# Side-chain swaps in a nanobody against an ArsR family regulator

The nanobody covered a patch of the ArsR family transcriptional regulator from Oceanicella actignis formed by an acidic helix and its neighboring loops and strands. All structures were computer models, and every binding outcome was a prediction drawn from them, not a measurement.

Target sequence: MDLAEFLAALADPVRLGALRIVWSDGEHCVCELMERLGASQSRMSRHMKVLRQAGVVLDRRDRQWVRYRRNPDLSPELTAIVEAVLRAGPAAEDARALAQAKGARAGAQTGVEGGAAR

Starting nanobody, the first lead: QVQLQESGGGLVQPGGSLRLSCAASGSISNLLLVGWYRQAPGKQREQVATIFKSGMIDYADSVKGRFTISRDNAKNTVYLQMNSLKPEDTAVYYCNAMPRRGRSGYSDSWGQGTQVTVSS

Backbone model:
């Protein structure tokens, strides 16, 4: 996969939000992604397929729910890109953390709990 | 870990209605989700309807407009109202509950199932 195709896989707000959740420790149920990002199972599955095909995440089937985790075998260069992208921009779900990082701003309360890492 | 018990299954004619109940042994207000799944003989278990903590609801395409999931947190019970039932809805219906992700991941619970049979 060339670099442009890899970057295109990241260029979506839902995929960035999902990636921020999955890049933390352990496995994350697609159901958690659906809850936190407000997306249907079919829509989330399509987004996660794009990330899996780019090699950013791994999946594991657990009967009715797929579990996702970061791909530990992603190259150091591509891993650094993902981590820089996640540092550079807040996911919509993480608006409270962004507000705190920029000082005491109104809007720390979110309509949907941002995907804080566990 | 919450224990789940389904009820409300039975035999019904096409076009009929049934209401399934899933009673939980503990509070359901803090669970990530509670959902209904079904399995027909020789088929894989499939999602029917899920209600999330936030109140978001996800339905399988095959049941949209006919089935309604709801919950009563005070009774620790989740319901599946099934209207306009068809023979293809015949299956064992299972309730599933998943807590929020803990330190060691997820640990969901399943009920033992209730049979729904739609036949003339």
């Amino acid at each position: 996969m060339d670099l442009a195709e890899f970057l295109a896989a990241l260029a979506d707000p839902v995929r960035l939000g999902a990636l921020r959740i999955v890049w933390s420790d352990g496995e994350h149920c697609v159901c958690e992604l659906m809850e936190r990002l407000g997306a249907s199972q079919s829509r989330m599955s399509r987004h996660m397929k794009v990330l899996r095909q780019a090699g950013v995440v791994l999946d594991r089937r657990d009967r009715q729910w797929v579990r996702y985790r970061r791909n530990p075998d992603l190259s150091p260069e591509l891993t650094a890109i993902v981590e820089a992208v996640l540092r550079a921009g807040p996911a919509a779900e993480d608006a409270r953390a962004l507000a705190q990082a920029k000082g005491a701003r109104a809007g720390a309360q979110t309509g949907v709990e941002g995907g804080a890492a566990r | 870990q919450v224990q789940l018990q389904e009820s409300g299954g039975g035999l019904v004619q096409p076009g009929g209605s049934l209401r399934l109940s899933c009673a939980a042994s503990g509070s359901i207000s803090n669970l990530l989700l509670v959902g209904w799944y079904r399995q027909a003989p020789g088929k894989q278990r499939e999602q029917v309807a899920t209600i999330f903590k936030s109140g978001m609801i996800d339905y399988a395409d095959s049941v949209k407009g006919r089935f309604t999931i709801s919950r009563d947190n005070a009774k620790n019970t989740v319901y599946l109202q099934m209207n306009s039932l068809k023979p293809e809805d015949t299956a064992v219906y299972y309730c599933n509950a998943m807590p929020r992700r803990g330190r060691s991941g997820y640990s969901d619970s399943w009920g033992q199932g209730t049979q729904v049979t739609v036949s003339s």

Residues were numbered sequentially along each chain, not by an antibody scheme. All swaps were in the binder, whose three variable loops are CDR1, CDR2 and CDR3.

(1) Glycine 102 to proline with serine 107 to aspartate, both in CDR3, left the ranking essentially unchanged. Neither original residue made a steady contact. In a shifted pose, the binder's Pro102 and Ser104 formed backbone hydrogen bonds to target Arg67, but its Arg101 and Tyr106 lost contacts along target residues 27 to 29. Gains and losses may have canceled, and the current lead stayed.

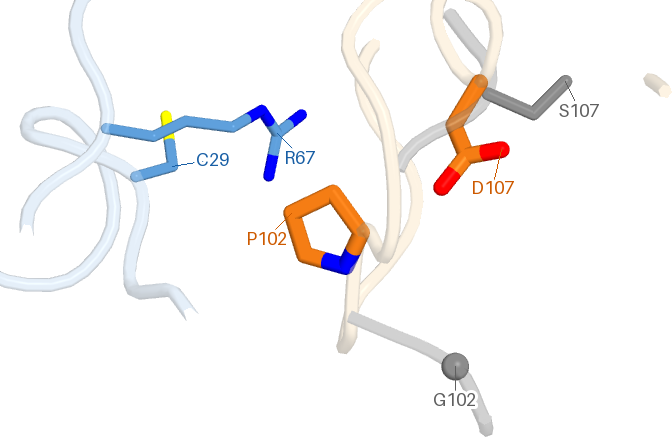
Glycine 102 to proline and serine 107 to aspartate near target Cys29 and Arg67, with old side chains gray, new ones orange and target residues blue. In every panel, a dashed line is a polar contact in that particular model; only those that persist from model to model count as bonds in the text.

(2) Threonine 50 to tryptophan with phenylalanine 52 to arginine, both in CDR2, ranked lower. Thr50 had only grazed target Trp65, whereas Phe52 had rested on target Cys31, Met34 and Glu35. No reliable pose emerged, perhaps because a charged side chain suited that largely nonpolar patch poorly.

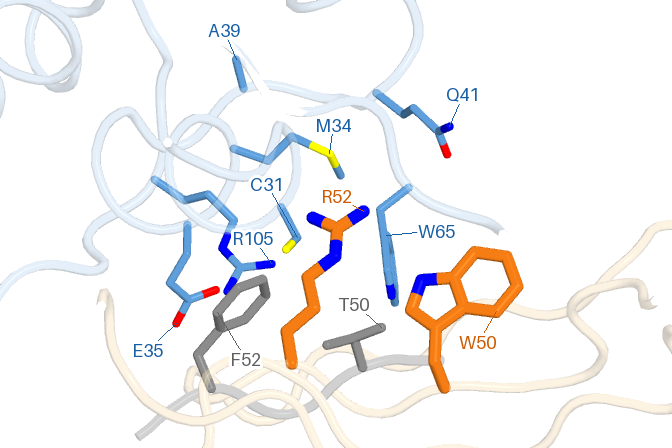
Threonine 50 to tryptophan and phenylalanine 52 to arginine, with target Cys31, Met34, Glu35 and Trp65.

(3) Tyrosine 106 to glutamine with serine 107 to aspartate was computed to be unfavorable. In CDR3, Tyr106 had lain against target His28, Cys29 and Arg67, hydrogen-bonding to Glu32 and the Cys29 backbone. The candidate could not be placed with confidence. Since Asp107 had been tolerated in candidate 1, the missing ring was the likelier cause.

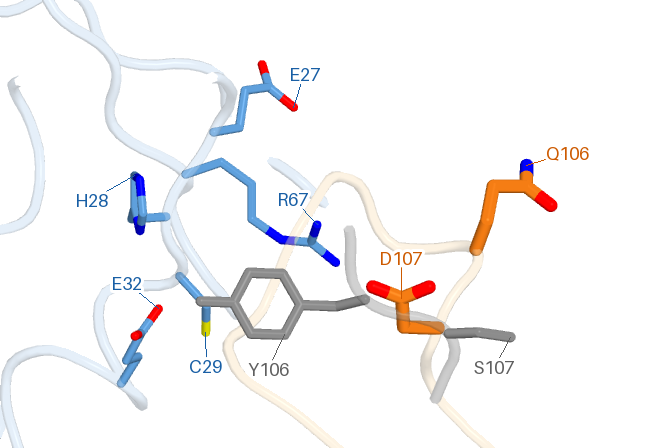
Tyrosine 106 to glutamine and serine 107 to aspartate, overlaid on the earlier pose near target His28, Cys29, Glu32 and Arg67.

(4) Isoleucine 57 to threonine in CDR2 with arginine 101 to tyrosine in CDR3 was computed to be neutral. Position 57 made no steady contact in either form. Arg101 had reached target His28 and the Glu27 backbone, whereas Tyr101 lay on target Cys31 and Glu32 and hydrogen-bonded to Glu35. The pose moved, binder Leu32 and Tyr106 lost some packing, and the candidate was not kept.

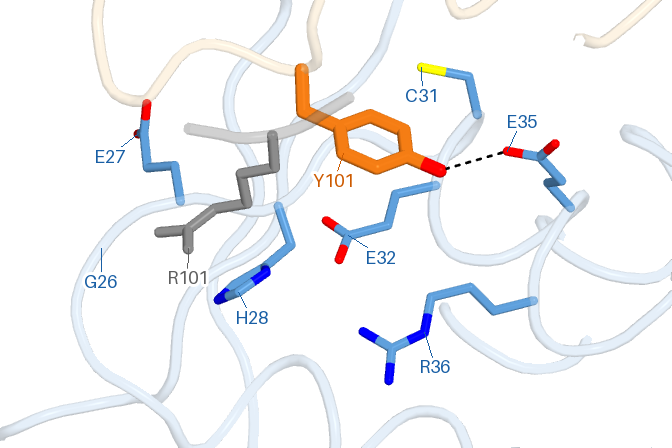
Arginine 101 to tyrosine, with target Glu27, His28, Cys31, Glu32 and Glu35.

(5) Lysine 53 to arginine in CDR2 with glycine 102 to proline was predicted to weaken binding. Lys53 had just brushed target Glu35, and Gly102 had no steady partner. The modeled placement became uncertain, which these sparse contacts did not explain.

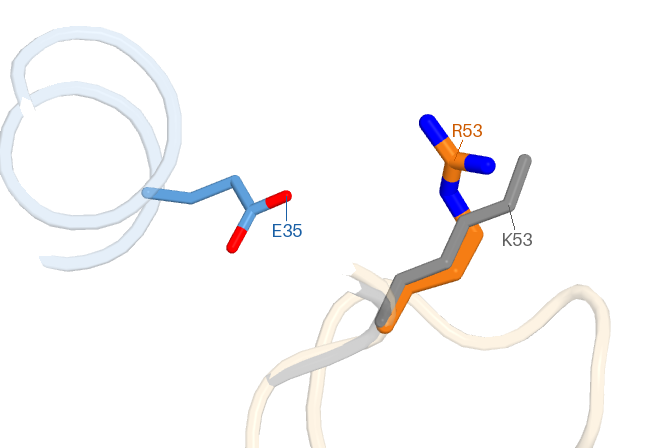
Lysine 53 to arginine, overlaid on the earlier pose beside target Glu35.

(6) Phenylalanine 52 to histidine with tyrosine 106 to asparagine ranked below the current lead. No dependable pose was found. Smaller polar residues had replaced the rings on target Met34 and Cys29 respectively, plausibly reducing packing at both sites.

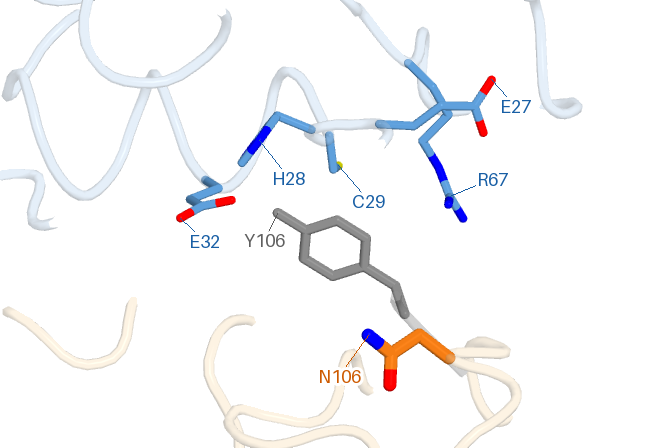
Tyrosine 106 to asparagine, overlaid on the earlier pose near target His28, Cys29, Glu32 and Arg67.

(7) Phenylalanine 52 to leucine with aspartate 58 to glutamate, both in CDR2, was also computed to be unfavorable. Both original residues had touched target Met34, and the candidate's position was unresolved. Leucine kept the hydrophobicity but not the flat ring, so shape may have mattered, although the longer Glu58 could equally have interfered.

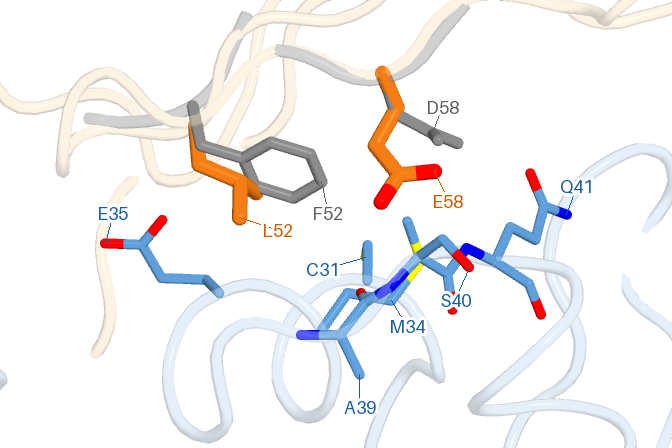
Phenylalanine 52 to leucine and aspartate 58 to glutamate, overlaid on the earlier pose near target Cys31, Met34 and Glu35.

(8) Lysine 53 to arginine with tyrosine 106 to arginine ranked lower. The model gave no trustworthy pose. Arg106 would have traded a well-packed ring for a positive charge beside target Arg67, a likelier problem than the conservative swap near target Glu35.

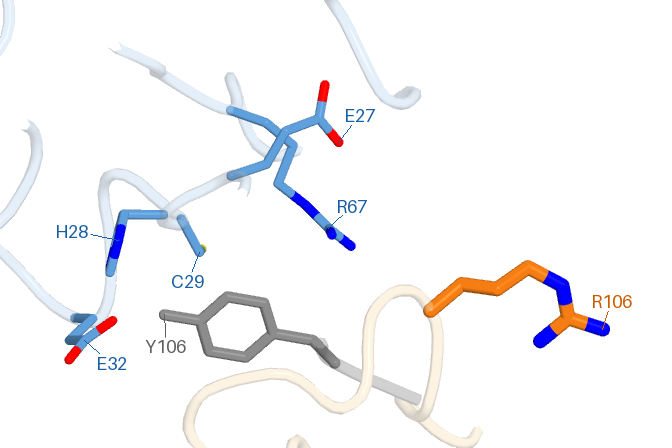
Tyrosine 106 to arginine, overlaid on the earlier pose near target His28, Cys29, Glu32 and Arg67.

(9) Arginine 101 to leucine with tyrosine 106 to arginine was predicted to weaken binding. The two original residues had supplied the contacts with target Glu27 and His28, and leucine's side chain could not replace the hydrogen bond from Arg101. The binder's placement was again doubtful.

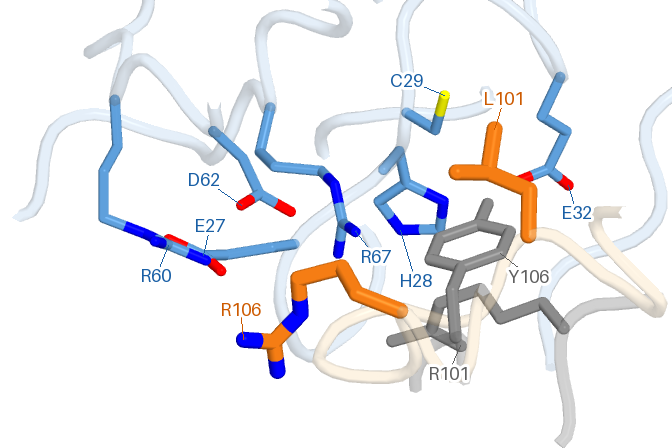
Arginine 101 to leucine and tyrosine 106 to arginine, overlaid on the earlier pose near target Glu27, His28, Cys29 and Arg67.

(10) Phenylalanine 52 to histidine with serine 54 to aspartate, both in CDR2, ranked lower. Ser54 had hydrogen-bonded to target Glu35 through both backbone and side chain. No convincing pose remained, possibly because aspartate repelled that glutamate while histidine packed less well than Phe52.

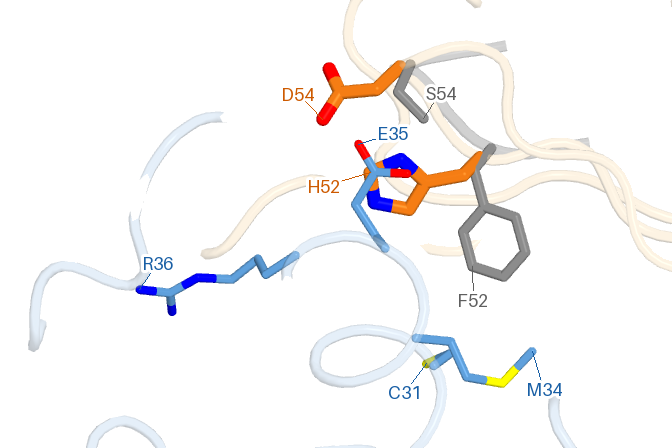
Phenylalanine 52 to histidine and serine 54 to aspartate, overlaid on the earlier pose near target Cys31, Met34 and Glu35.

(11) Serine 54 to asparagine with serine 104 to arginine in CDR3 ranked higher, and the candidate became the current lead. Asn54 lay against target Glu35 and hydrogen-bonded to its backbone, while position 104 had no steady contact before or after. A neutral amide plausibly suited this acidic site, but neither swap was tested alone.

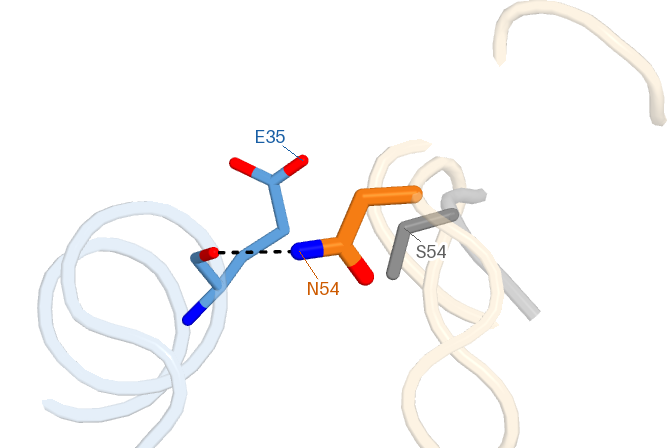
Serine 54 to asparagine beside target Glu35.

(12) Lysine 53 to arginine with isoleucine 57 to threonine was predicted to strengthen binding, and both were carried forward. Where lysine had hardly reached target Glu35, Arg53 formed a salt bridge, and Thr57 stayed clear of the target. The bridge may have helped, but Arg53 had also appeared in candidates 5 and 8, so any benefit seemed to depend on context.

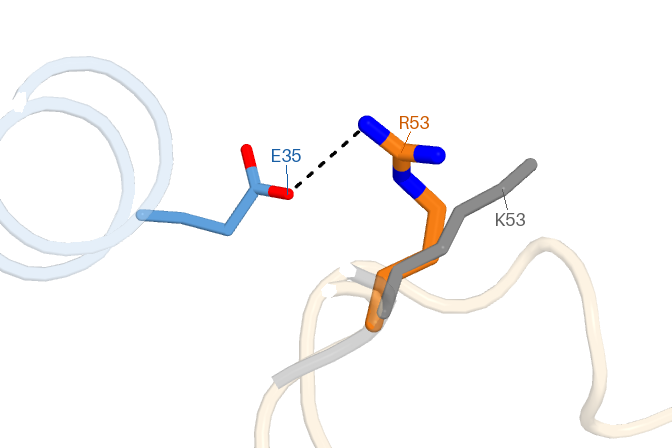
Lysine 53 to arginine beside target Glu35.

(13) Leucine 32 to phenylalanine in CDR1 with arginine 100 to leucine in CDR3 ranked far below the current lead. Leu32 had sat against target Cys31, Glu32 and Glu35, and Arg100 had no steady contact. The candidate lacked a reliable pose, and the contacts offered no clear reason.

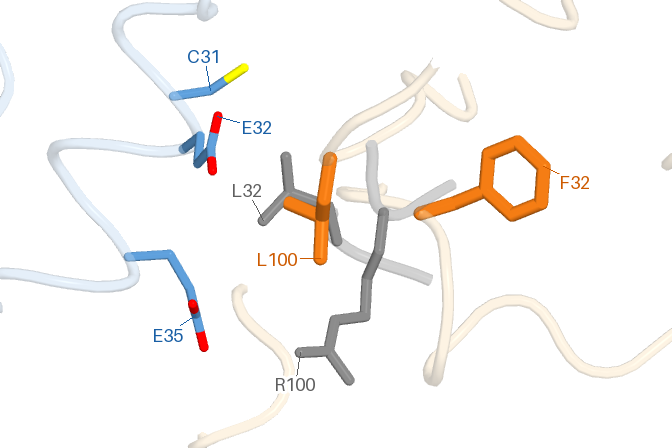
Leucine 32 to phenylalanine and arginine 100 to leucine, overlaid on the earlier pose near target Cys31, Glu32 and Glu35.

(14) Arginine 101 to tyrosine with glycine 102 to proline was computed to be strongly unfavorable. Arg101 had touched target His28 and hydrogen-bonded to the backbones of Asp25 and Glu27. Each swap had been tolerated in an earlier candidate, but here the pose was unresolved, perhaps because those bonds were removed while the loop was stiffened.

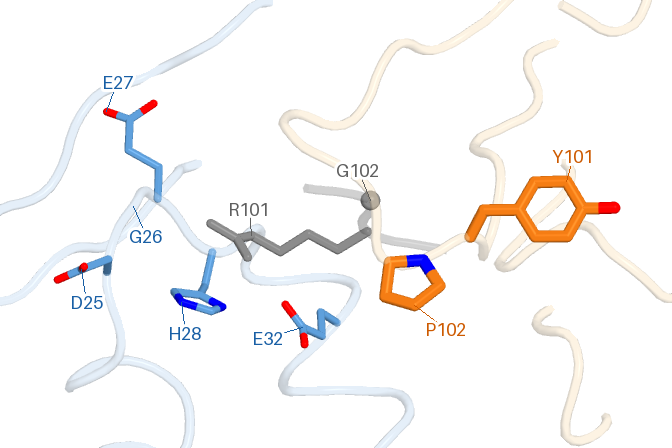
Arginine 101 to tyrosine and glycine 102 to proline, overlaid on the earlier pose near target Asp25, Glu27 and His28.

(15) Asparagine 54 back to serine with methionine 98 to isoleucine in CDR3 ranked much lower. Asn54 had held target Glu35, and Met98 had rested on target Cys31. The binder could not be positioned confidently. Because serine had been accommodated at the start, suspicion fell on branched isoleucine fitting less well than flexible methionine.

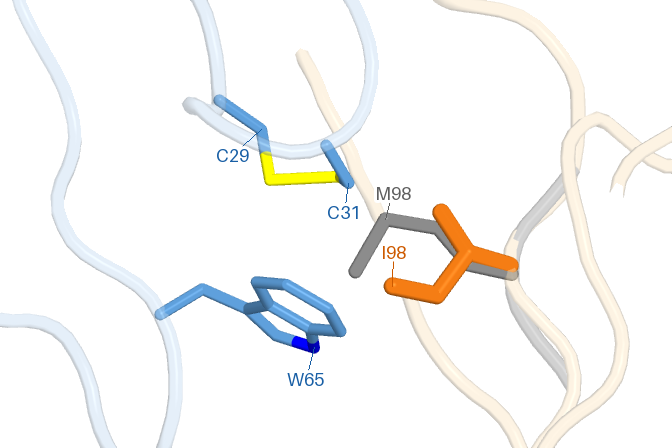
Methionine 98 to isoleucine, with target Cys29, Cys31 and Trp65.

(16) Threonine 50 to isoleucine with arginine 100 to leucine was computed to be favorable, giving a new lead. Ile50 packed against target Trp65, which threonine had only skimmed, while Leu100 made no steady contact. A medium-sized nonpolar side chain probably suited the tryptophan ring, though its contribution was not isolated.

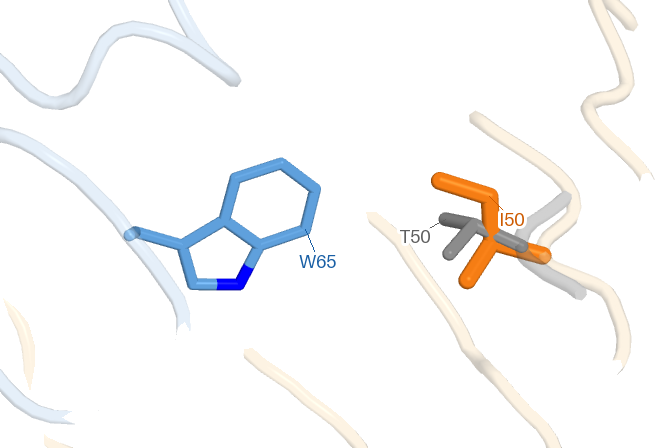
Threonine 50 to isoleucine beside target Trp65.

(17) Arginine 53 to tyrosine with tyrosine 106 to glutamine was predicted to weaken binding sharply. The swaps removed the salt bridge to target Glu35 and the ring that lay against target His28, Cys29 and Arg67. Either loss could have accounted for the absence of a credible pose.

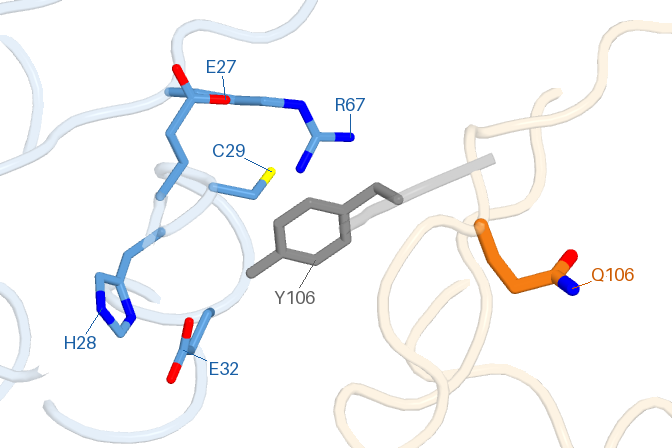
Tyrosine 106 to glutamine, with target His28, Cys29, Glu32 and Arg67.

(18) Leucine 32 to phenylalanine with serine 107 to aspartate ranked higher and was kept. Phe32 covered target Cys31, Glu32 and Glu35, as leucine had, and Asp107 found no steady partner. The pose shifted: binder Gln47 hydrogen-bonded to target Gln41, binder Asp58 met target Ser40, and Asn54 changed its bonding to Glu35. The Ile50 packing and Arg53 salt bridge were lost, so the gain may have reflected the overall repositioning. Phe32 and Leu100, paired in candidate 13, were now accommodated together.

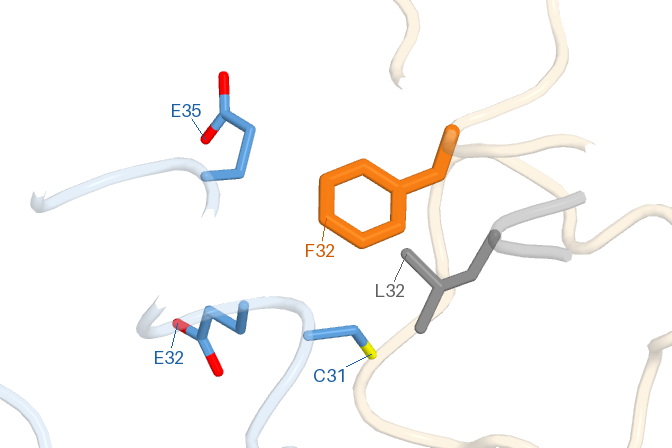
Leucine 32 to phenylalanine, with target Cys31, Glu32 and Glu35.

Candidate 18 was the best design overall and ranked far above the start, although its predicted interface was only moderately confident. It carried Phe32, Ile50, Arg53, Asn54, Thr57, Leu100, Arg104 and Asp107.

Final sequence: QVQLQESGGGLVQPGGSLRLSCAASGSISNLFLVGWYRQAPGKQREQVAIIFRNGMTDYADSVKGRFTISRDNAKNTVYLQMNSLKPEDTAVYYCNAMPLRGRRGYDDSWGQGTQVTVSS

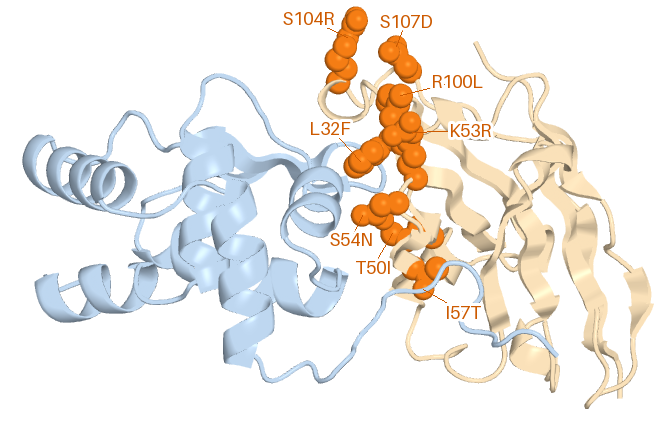
The final complex, with the target pale blue, the binder pale orange and side chains that differ from the start as orange spheres.

The predictions favored nonpolar cover for target Cys31, Met34 and Trp65, supplied by binder Phe32, Leu33, Phe52, Met56 and Met98. Beside target Glu35, they favored a neutral hydrogen-bonding residue such as Asn54. Arg53 and Ile50 also entered with improvements, though their contacts did not survive the last shift. Polar partners completed the modeled interface: binder Gln47 with target Gln41, Asn96 with Gln64, Asp108 with Arg63 and Gln64, and Tyr106 with Arg60.

The predictions argued most consistently against replacing binder Phe52 or Tyr106, since every candidate that did so ranked lower. On thinner evidence, they disfavored an acid at binder position 54 and isoleucine at 98. All swaps came in pairs, and several fared differently in different company, so these preferences were inferences about combinations rather than fixed rules for single residues.